Changing an antibody side chain by side chain against a DUF2218 protein

The target is a DUF2218 domain-containing protein from Maritalea, possibly a single domain of it. Its site combines the face of several strands with neighbouring loops, including an acidic stretch near the end of the chain.

The target sequence: MKRSTAIFKTEKGERYLGQLVKHFAHKIDAAYEGDKGYIKFEFGTVNLNADHQGLNMLIDALDQEALDRTKKVTENHLVRFAFREELESLDWEDFSFNA

The starting binder, an antibody Fv: VH: QVQLVQSGAEVKKPGSSVKVSCKASGGTLNSEGVGWVRQAPGQGLEWVGSVNPLFNVANYARKFQGRVTITADKSSNIAYMELTSLRFEDTAVYYCARKDFDDGTKNALRFRGYIAVWGQGTTVTVSS VL: QSALTQPPSASGSPGQSVTISCTGTYNDIRNYNNISWYQQHAGKVPKLMIFEGKTRFSGVPDRFSGSKSGNTASLTVSGLQAEDEADYYCSSKGSDRNLRVFGGGTKLTVL

Structure prediction before any mutation:
């Protein structure tokens, strides 16, 4: 099992959370309420939390390939949505499940 | 400005455990990563591990895997590092640290992989 | 595992320039925007100087600059002053992608 976290530092965290979830919600299991949300891709799950510092993301995936795929899908969509903020990439911090 | 205040110095025997606390004031631990760095006498800086207090997930350097536990309590704004089975070579100053969002420039919004705010350090001495 | 290699020492006279190297593997330095530099005076806590390879942290004088060539990141201290005498550490994500690492440190002496 693999995990990764990133934050998109922005004052518009809640807006991007809604935009990202809405984009996927008519195709897959994805939903949000207020400042929290999730997207359940078949290869990985993204948990989302917006706060005053930005949009926080936690990915859960079965292996490294699935983790990387989930990062890429999530990151590419945020880069496209946040073009006015010049977002180019996210700084993902990878974790193993702690024992 | 966010400040990190650590618990006081500890003198421990080999085989025992130490738990160092790190309290944030002037800000919160939410969304920020909290990392731990140690420095043995006359030696360089060494990464111990980190915790994401929002998701309560931790990652440890391989050298410490199995002996260290890093946690955070969002409600009290305190992070902890516990190191078990202490050895003489664990004698060091242990720093907690987190990223600083606001350095007065736009670059604060892009901070990644570095440490802007440091605690004062906690000296842990392991001796018999 | 990945290691960041720094020279153990460097020196210069007041007013000169000194460059401190930080060499990693291709994967360590390829993500250059994760490179940071720290200054530590004796008995003090470390202080962030440079992040994202070349961006100065708030309050850091212009005489500190960062650069990259190949698998080597560099910190250059120009117009060397007595207070620049300190230990300097580079840091990045290691080749494991998940672990922060520090270089071994460079003791800068102002002659």
């Amino acid at each position: 099992m693999k995990r990764s976290t990133a934050i998109f530092k922005t004052e518009k965290g809640e807006r991007y959370l809604g935009q990202l979830v809405k984009h996927f919600a008519h195709k897959i299991d994805a939903a949000y309420e207020g400042d929290k949300g999730y997207i359940k891709f078949e290869f990985g799950t993204v948990n989302l939390n917006a706060d005053h510092q930005g949009l926080n993301m936690l990915i859960d995936a079965l292996d490294q390939e699935a983790l990387d795929r989930t990062k890429k899908v999530t990151e590419n969509h945020l880069v496209r949505f946040a073009f006015r903020e010049e977002l180019e990439s996210l700084d993902w911090e990878d974790f193993s499940f702690n024992a | 400005q966010v400040q990190l205040v650590q618990s006081g110095a500890e003198v421990k025997k080999p085989g025992s455990s130490v738990k160092v606390s790190c309290k944030a004031s002037g800000g919160t631990l939410n969304s920020e990563g909290v990392g731990w760095v140690r420095q043995a006498p006359g030696q360089g800086l060494e990464w111990v591990g980190s915790v994401n207090p929002l998701f309560n997930v931790a990652n440890y350097a391989r050298k410490f895997q199995g002996r260290v536990t890093i946690t955070a309590d969002k409600s009290s704004n305190i992070a902890y590092m516990e190191l078990t089975s202490l050895r003489f070579e664990d004698t060091a100053v242990y720093y907690c640290a987190r990223k600083d969002f606001d350095d007065g420039t736009k670059n604060a919004l892009r901070f990644r992989g570095y440490i802007a705010v440091w605690g004062q350090g906690t000296t842990v001495t392991v001796s018999s | 595992q990945s290691a960041l290699t720094q020279p153990p020492s460097a020196s210069g006279s007041p007013g000169q320039s000194v460059t401190i190297s930080c060499t990693g593997t291709y994967n360590d330095i390829r993500n250059y925007n994760n490179i940071s530099w720290y200054q530590q005076h004796a008995g003090k806590v470390p202080k962030l100087m440079i992040f994202e390879g070349k961006t100065r942290f708030s309050g850091v004088p212009d005489r500190f600059s960062g650069s990259k060539s190949g698998n080597t990141a560099s910190l250059t201290v120009s117009g060397l002053q007595a207070e620049d005498e300190a230990d300097y550490y580079c840091s990045s994500k290691g080749s494991d992608r998940n672990l922060r690492v520090f270089g071994g440190g460079t003791k800068l002496t102002v002659l």

Residues are numbered sequentially along each chain, not by an antibody scheme. Binder residues are marked heavy or light, and all others belong to the target. Every structure and outcome here is a computed prediction, untested by experiment.

At the start, heavy CDR-H1 hydrogen-bonds to Gln53, and CDR-H2 lies against the strands and Phe95. Light CDR-L3 meets Asp91 and Asp94.

The first variant has threonine in place of heavy Ser31, which hydrogen-bonds to Gln53, and leucine in place of heavy Phe55, which rests on Asn49, Asn56, Met57 and Leu58. Predicted binding is much weaker, and the model cannot place the antibody reliably. Leucine may cover the strands less well than a flat ring, or threonine's extra methyl may crowd its surroundings.

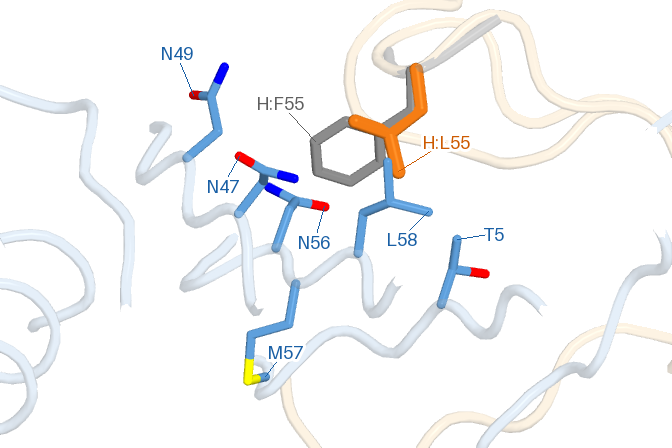
Leucine (orange) in place of heavy Phe55 (gray), laid onto the earlier pose, with target residues including Asn49, Asn56, Met57 and Leu58 in blue. These views use one predicted model apiece and draw its polar contacts as dashes; only those that persist from model to model count as bonds in the text.

Next comes aspartate in place of heavy Glu32, another hydrogen-bond partner of Gln53. Predicted binding is essentially unchanged. The shorter acid keeps that bond and forms a salt bridge with Lys9, so either acid seems to serve. Glutamate stays.

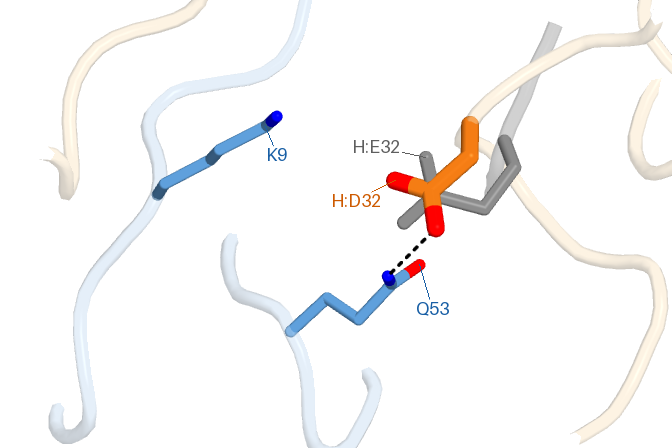
Aspartate in place of heavy Glu32, with Lys9 and Gln53.

Another variant has tyrosine in place of both heavy Phe55 and heavy Ala58, serine in place of heavy Asn30, and leucine in place of heavy Phe101. Apart from heavy Phe55 on the strands, the old residues only graze the target, at Phe95, Gln53 and Lys9 respectively. The result is weaker predicted binding. No dependable pose emerges; disturbing the closely packed heavy Phe55 is one possible cause.

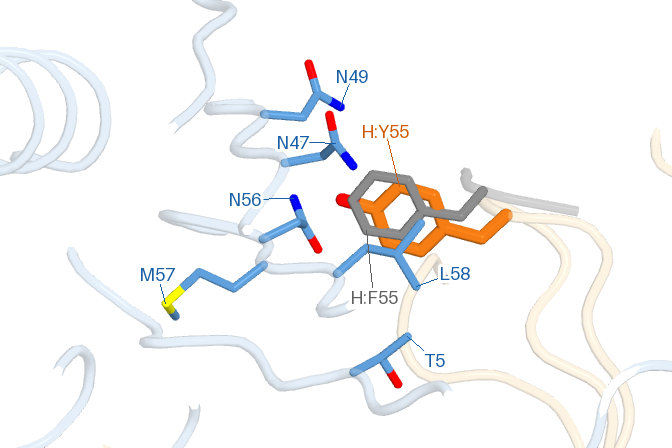
Tyrosine in place of heavy Phe55, with Asn49, Asn56, Met57 and Leu58.

Lysine is then tried in place of heavy Thr105, a CDR-H3 residue with no lasting target contact. Predicted binding is stronger, making this the best design so far. The lysine makes no steady contact either, although light Arg97 now leans on Asp94 and light Asn98 hydrogen-bonds to the Trp92 backbone. The effect is probably indirect, perhaps through loop shape or attraction to an acidic site.

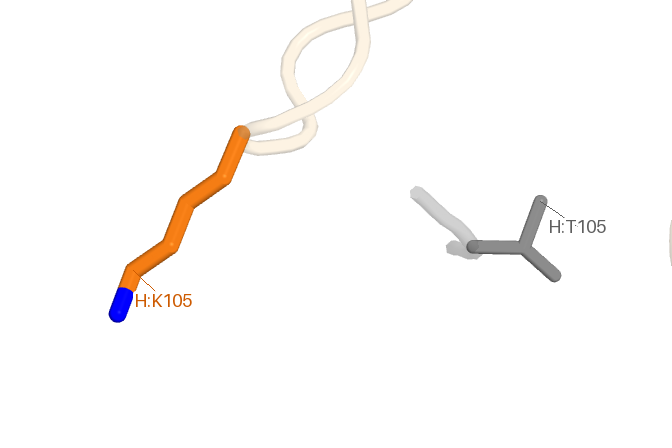
Lysine in place of heavy Thr105, with no target residue near enough to draw.

On that background, valine goes in place of heavy Leu54, which lies against Asn49 and Asn56, and lysine in place of light Arg30, which has no steady contact. Predicted binding strengthens, and both changes are carried forward. Valine keeps the same partners, heavy Phe55 reaches Asn47, and heavy Asn59 gains hydrogen bonds to Glu93 and the Ser96 backbone. The light-chain contacts just gained are lost. A smaller side chain may let CDR-H2 settle closer, though neither change is tested alone.

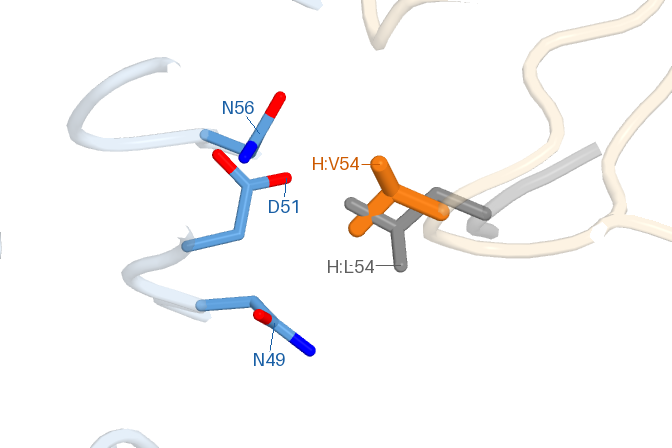
Valine in place of heavy Leu54, with Asn49, Asp51 and Asn56.

The next variant has histidine in place of heavy Asn30, which rests on Gln53, and lysine in place of heavy Ser31, now hydrogen-bonded to Asp51, Gln53 and Asn56. It also has phenylalanine in place of heavy Ala58, at the edge of Phe95, and tyrosine in place of light Leu99, which lacks a steady partner. Predicted binding is far weaker. The lysine pairs with Asp51 and lies against Ile7 and Asn56, but the pose shifts. Heavy Asn59 loses its bonds to the target backbone, and light Lys93 its salt bridge with Asp91. A new ion pair apparently cannot repay the disruption of an existing network.

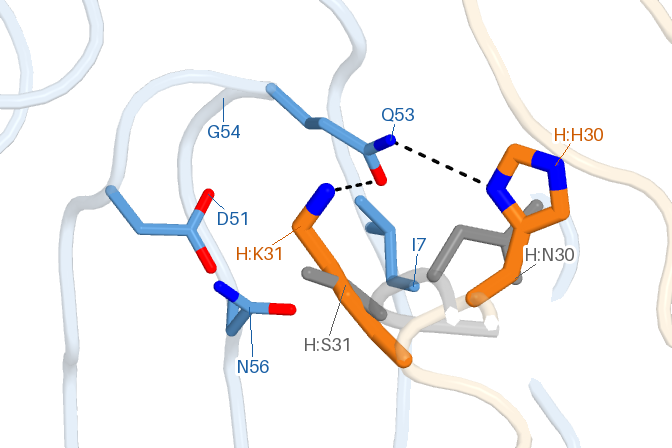
Lysine in place of heavy Ser31 and histidine in place of heavy Asn30, with Ile7, Asp51, Gln53 and Asn56.

Glycine now goes in place of heavy Ser50, which hydrogen-bonds to Glu93, and isoleucine in place of heavy Val57, which lies on Phe95. With them come alanine in place of heavy Gly113, which grazes Asp91, and phenylalanine in place of light Leu99. This combination gives weaker predicted binding. Isoleucine still meets Phe95, but glycine has no hydroxyl to offer Glu93, and a salt bridge from heavy Lys99 to Glu93 also disappears. Leaving that carboxylate with fewer partners is a plausible cost.

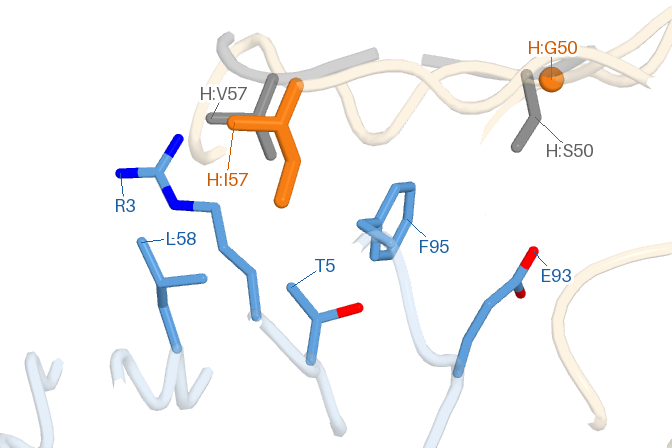
Isoleucine in place of heavy Val57 and glycine in place of heavy Ser50, with Leu58, Glu93 and Phe95.

A further variant has serine in place of heavy Asn30 and threonine in place of heavy Leu109, which lie against Gln53 and Lys9 respectively. It adds leucine in place of light Gly94 and asparagine in place of light Asp96, neither in steady contact. Predicted binding is stronger, and all four changes enter the best design so far. Of the new residues, only the serine even brushes the target. Heavy Ser31 now nestles against Gln53 but loses its bond to Asn56. The contacts do not explain the gain, though removing a negative charge may suit this acidic site.

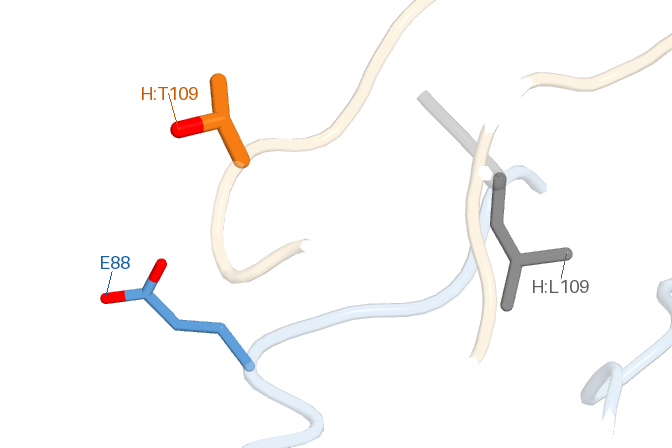
Threonine in place of heavy Leu109, with Glu88.

In CDR-H3, arginine goes in place of heavy Lys105, tyrosine in place of both heavy Lys106 and heavy Asn107, and phenylalanine in place of heavy Arg110. The lysines have no steady partners, the asparagine grazes Glu86, and the old arginine rests on Ser89. Predicted binding becomes much weaker. The new arginine hydrogen-bonds to Lys9 through its own backbone, and the phenylalanine covers Ser89 and Leu90, but heavy Ser31 loses its bond to Asp51 and heavy Glu32 its packing on Lys9. The added bulk may unsettle CDR-H1, and the lost positive charge may also matter.

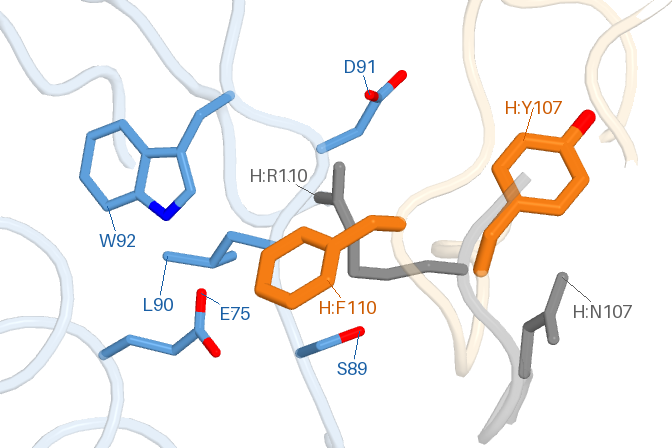
Phenylalanine in place of heavy Arg110 and tyrosine in place of heavy Asn107, with Ser89, Leu90 and Asp91.

Aspartate in place of heavy Ser50, the partner of Glu93, is paired with lysine in place of heavy Arg112, which skims Asp91. Predicted binding weakens. The lysine skims Asp91 as before, while the aspartate sets a negative charge beside Glu93. Repulsion there probably outweighs new packing by heavy Ala108 on Phe8 and heavy Phe111 on Lys9.

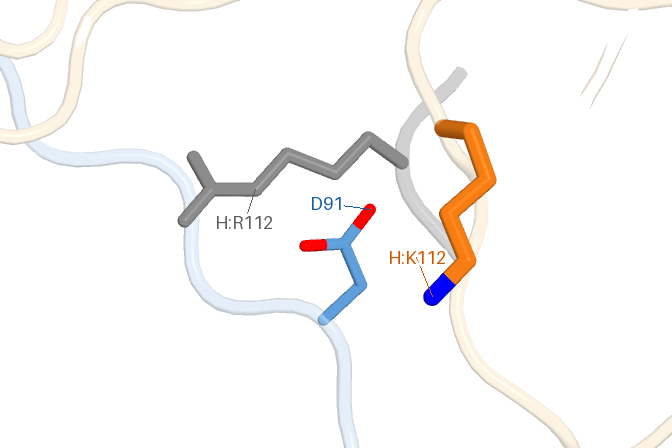
Lysine in place of heavy Arg112, with Asp91.

Lysine in place of heavy Ser31, which bonds to Asp51 and Gln53, is now combined with phenylalanine in place of heavy Val57, on Phe95. The variant also has valine in place of heavy Phe101, which has no steady contact, and tyrosine in place of heavy Asn107, near Glu86. Much weaker binding is predicted. Without a reliable pose the cause is uncertain, but every variant replacing heavy Ser31 has fared badly, suggesting a need for its small hydroxyl side chain.

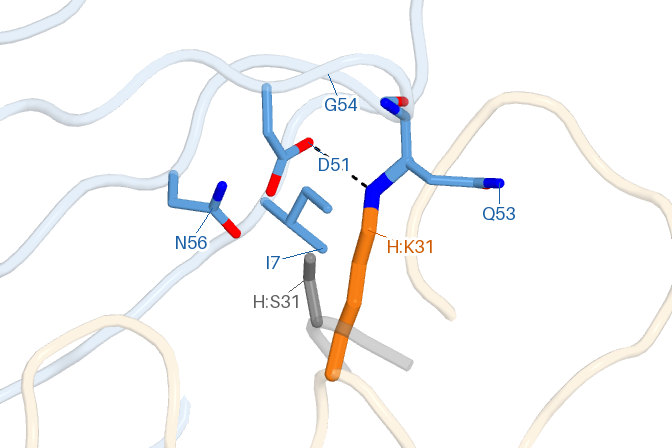
Lysine in place of heavy Ser31, with Ile7, Asp51, Gln53 and Asn56.

Tyrosine in place of heavy Phe55, on the strands, returns alongside lysine in place of heavy Ser30, which brushes Gln53. Valine goes in place of heavy Thr109, which has no steady partner, and tyrosine in place of heavy Phe111, which grazes Asp91. Predicted binding is far weaker. The tyrosine on the strands hydrogen-bonds to the backbone of Asn47 and Asn56 but no longer packs against Asn49. The pose shifts, and heavy Glu32 loses its salt bridge with Lys9. Accommodating the hydroxyl may displace the antibody, although the other changes could contribute.

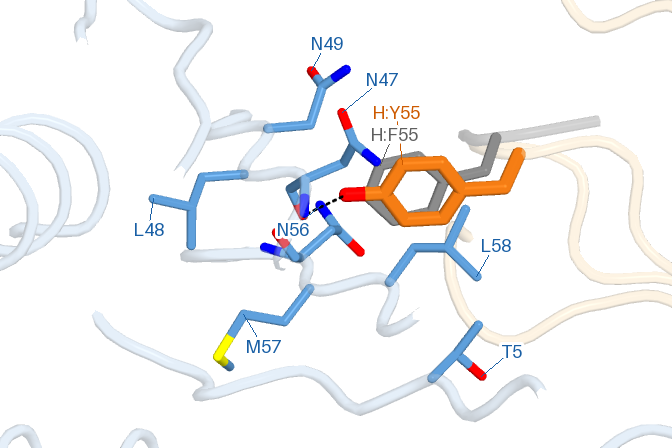
Tyrosine in place of heavy Phe55, with Asn47, Asn49, Asn56, Met57 and Leu58.

Tyrosine is next put in place of both heavy Val54, which lies against Asn49 and Asn56, and heavy Ala108, which has no steady contact. Predicted binding falls sharply, and the model finds no trustworthy placement. Given the earlier result with valine, heavy position 54 may lack room for a ring.

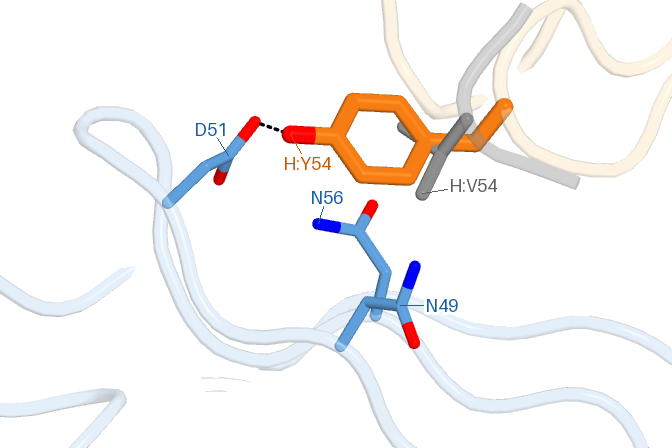
Tyrosine in place of heavy Val54, with Asn49, Asp51 and Asn56.

Leucine in place of heavy Phe111, at the fringe of Asp91, is tested alone. Predicted binding stays about the same. Leucine makes the same glancing contact, so the ring appears dispensable, but the change is not kept.

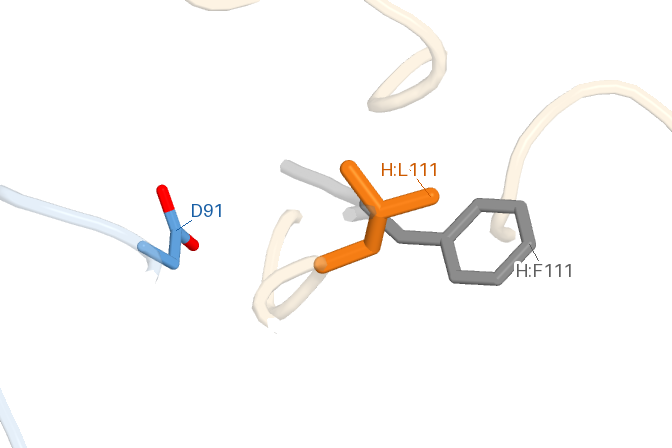
Leucine in place of heavy Phe111, with Asp91.

Lysine is also tried alone in place of light Ser95, which has no lasting target contact. Predicted binding is weaker. The lysine finds no steady partner, so the contacts offer no explanation. Positive charge evidently does not help everywhere.

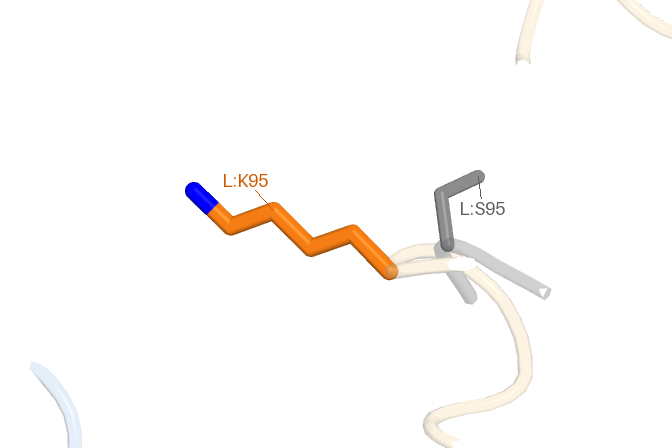
Lysine in place of light Ser95, with no target residue near enough to draw.

The best design overall carries heavy Ser30, Val54, Lys105 and Thr109 with light Lys30, Leu94 and Asn96. Its predicted binding is much stronger than that of the starting antibody, and its interface is modelled with moderate confidence.

Its sequence: VH: QVQLVQSGAEVKKPGSSVKVSCKASGGTLSSEGVGWVRQAPGQGLEWVGSVNPVFNVANYARKFQGRVTITADKSSNIAYMELTSLRFEDTAVYYCARKDFDDGKKNATRFRGYIAVWGQGTTVTVSS VL: QSALTQPPSASGSPGQSVTISCTGTYNDIKNYNNISWYQQHAGKVPKLMIFEGKTRFSGVPDRFSGSKSGNTASLTVSGLQAEDEADYYCSSKLSNRNLRVFGGGTKLTVL

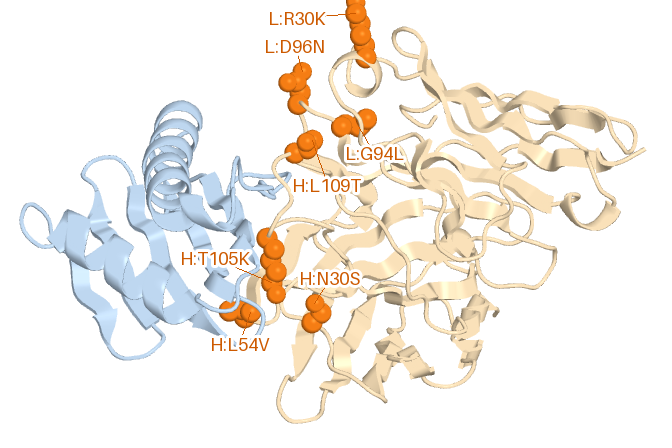
The final complex, with the target pale blue, the binder pale orange and side chains that differ from the start as orange spheres.

Against the target's strands, the predictions favor compact side chains beside one flat ring: valine at heavy 54, and phenylalanine at heavy 55 covering Asn47, Asn49, Asn56, Met57 and Leu58. They favor serine at heavy 31 for Asp51 and Gln53, and either acid at heavy 32 for Lys9.

Along the acidic stretch, the favored design offers hydrogen-bond donors and well-placed positive charges. Heavy Ser50, Asn59 and Lys99 surround Glu93, and light Lys93 pairs with Asp91. Heavy Asn59 and light Asn98 bond to the target backbone, while heavy Val57 supplies a nonpolar surface for Phe95. Lysine at heavy 105 is favored even without a steady contact.

The predictions argue against bulk at heavy 31 or 54, replacing heavy Phe55, an acid or glycine at heavy 50, several new aromatic rings in CDR-H3, and lysine at light 95. Except for the last, these cautions rest on combined changes and are therefore inferences. Throughout, new contacts tend not to improve predicted binding when they come at the expense of the established hydrogen bonds and salt bridges.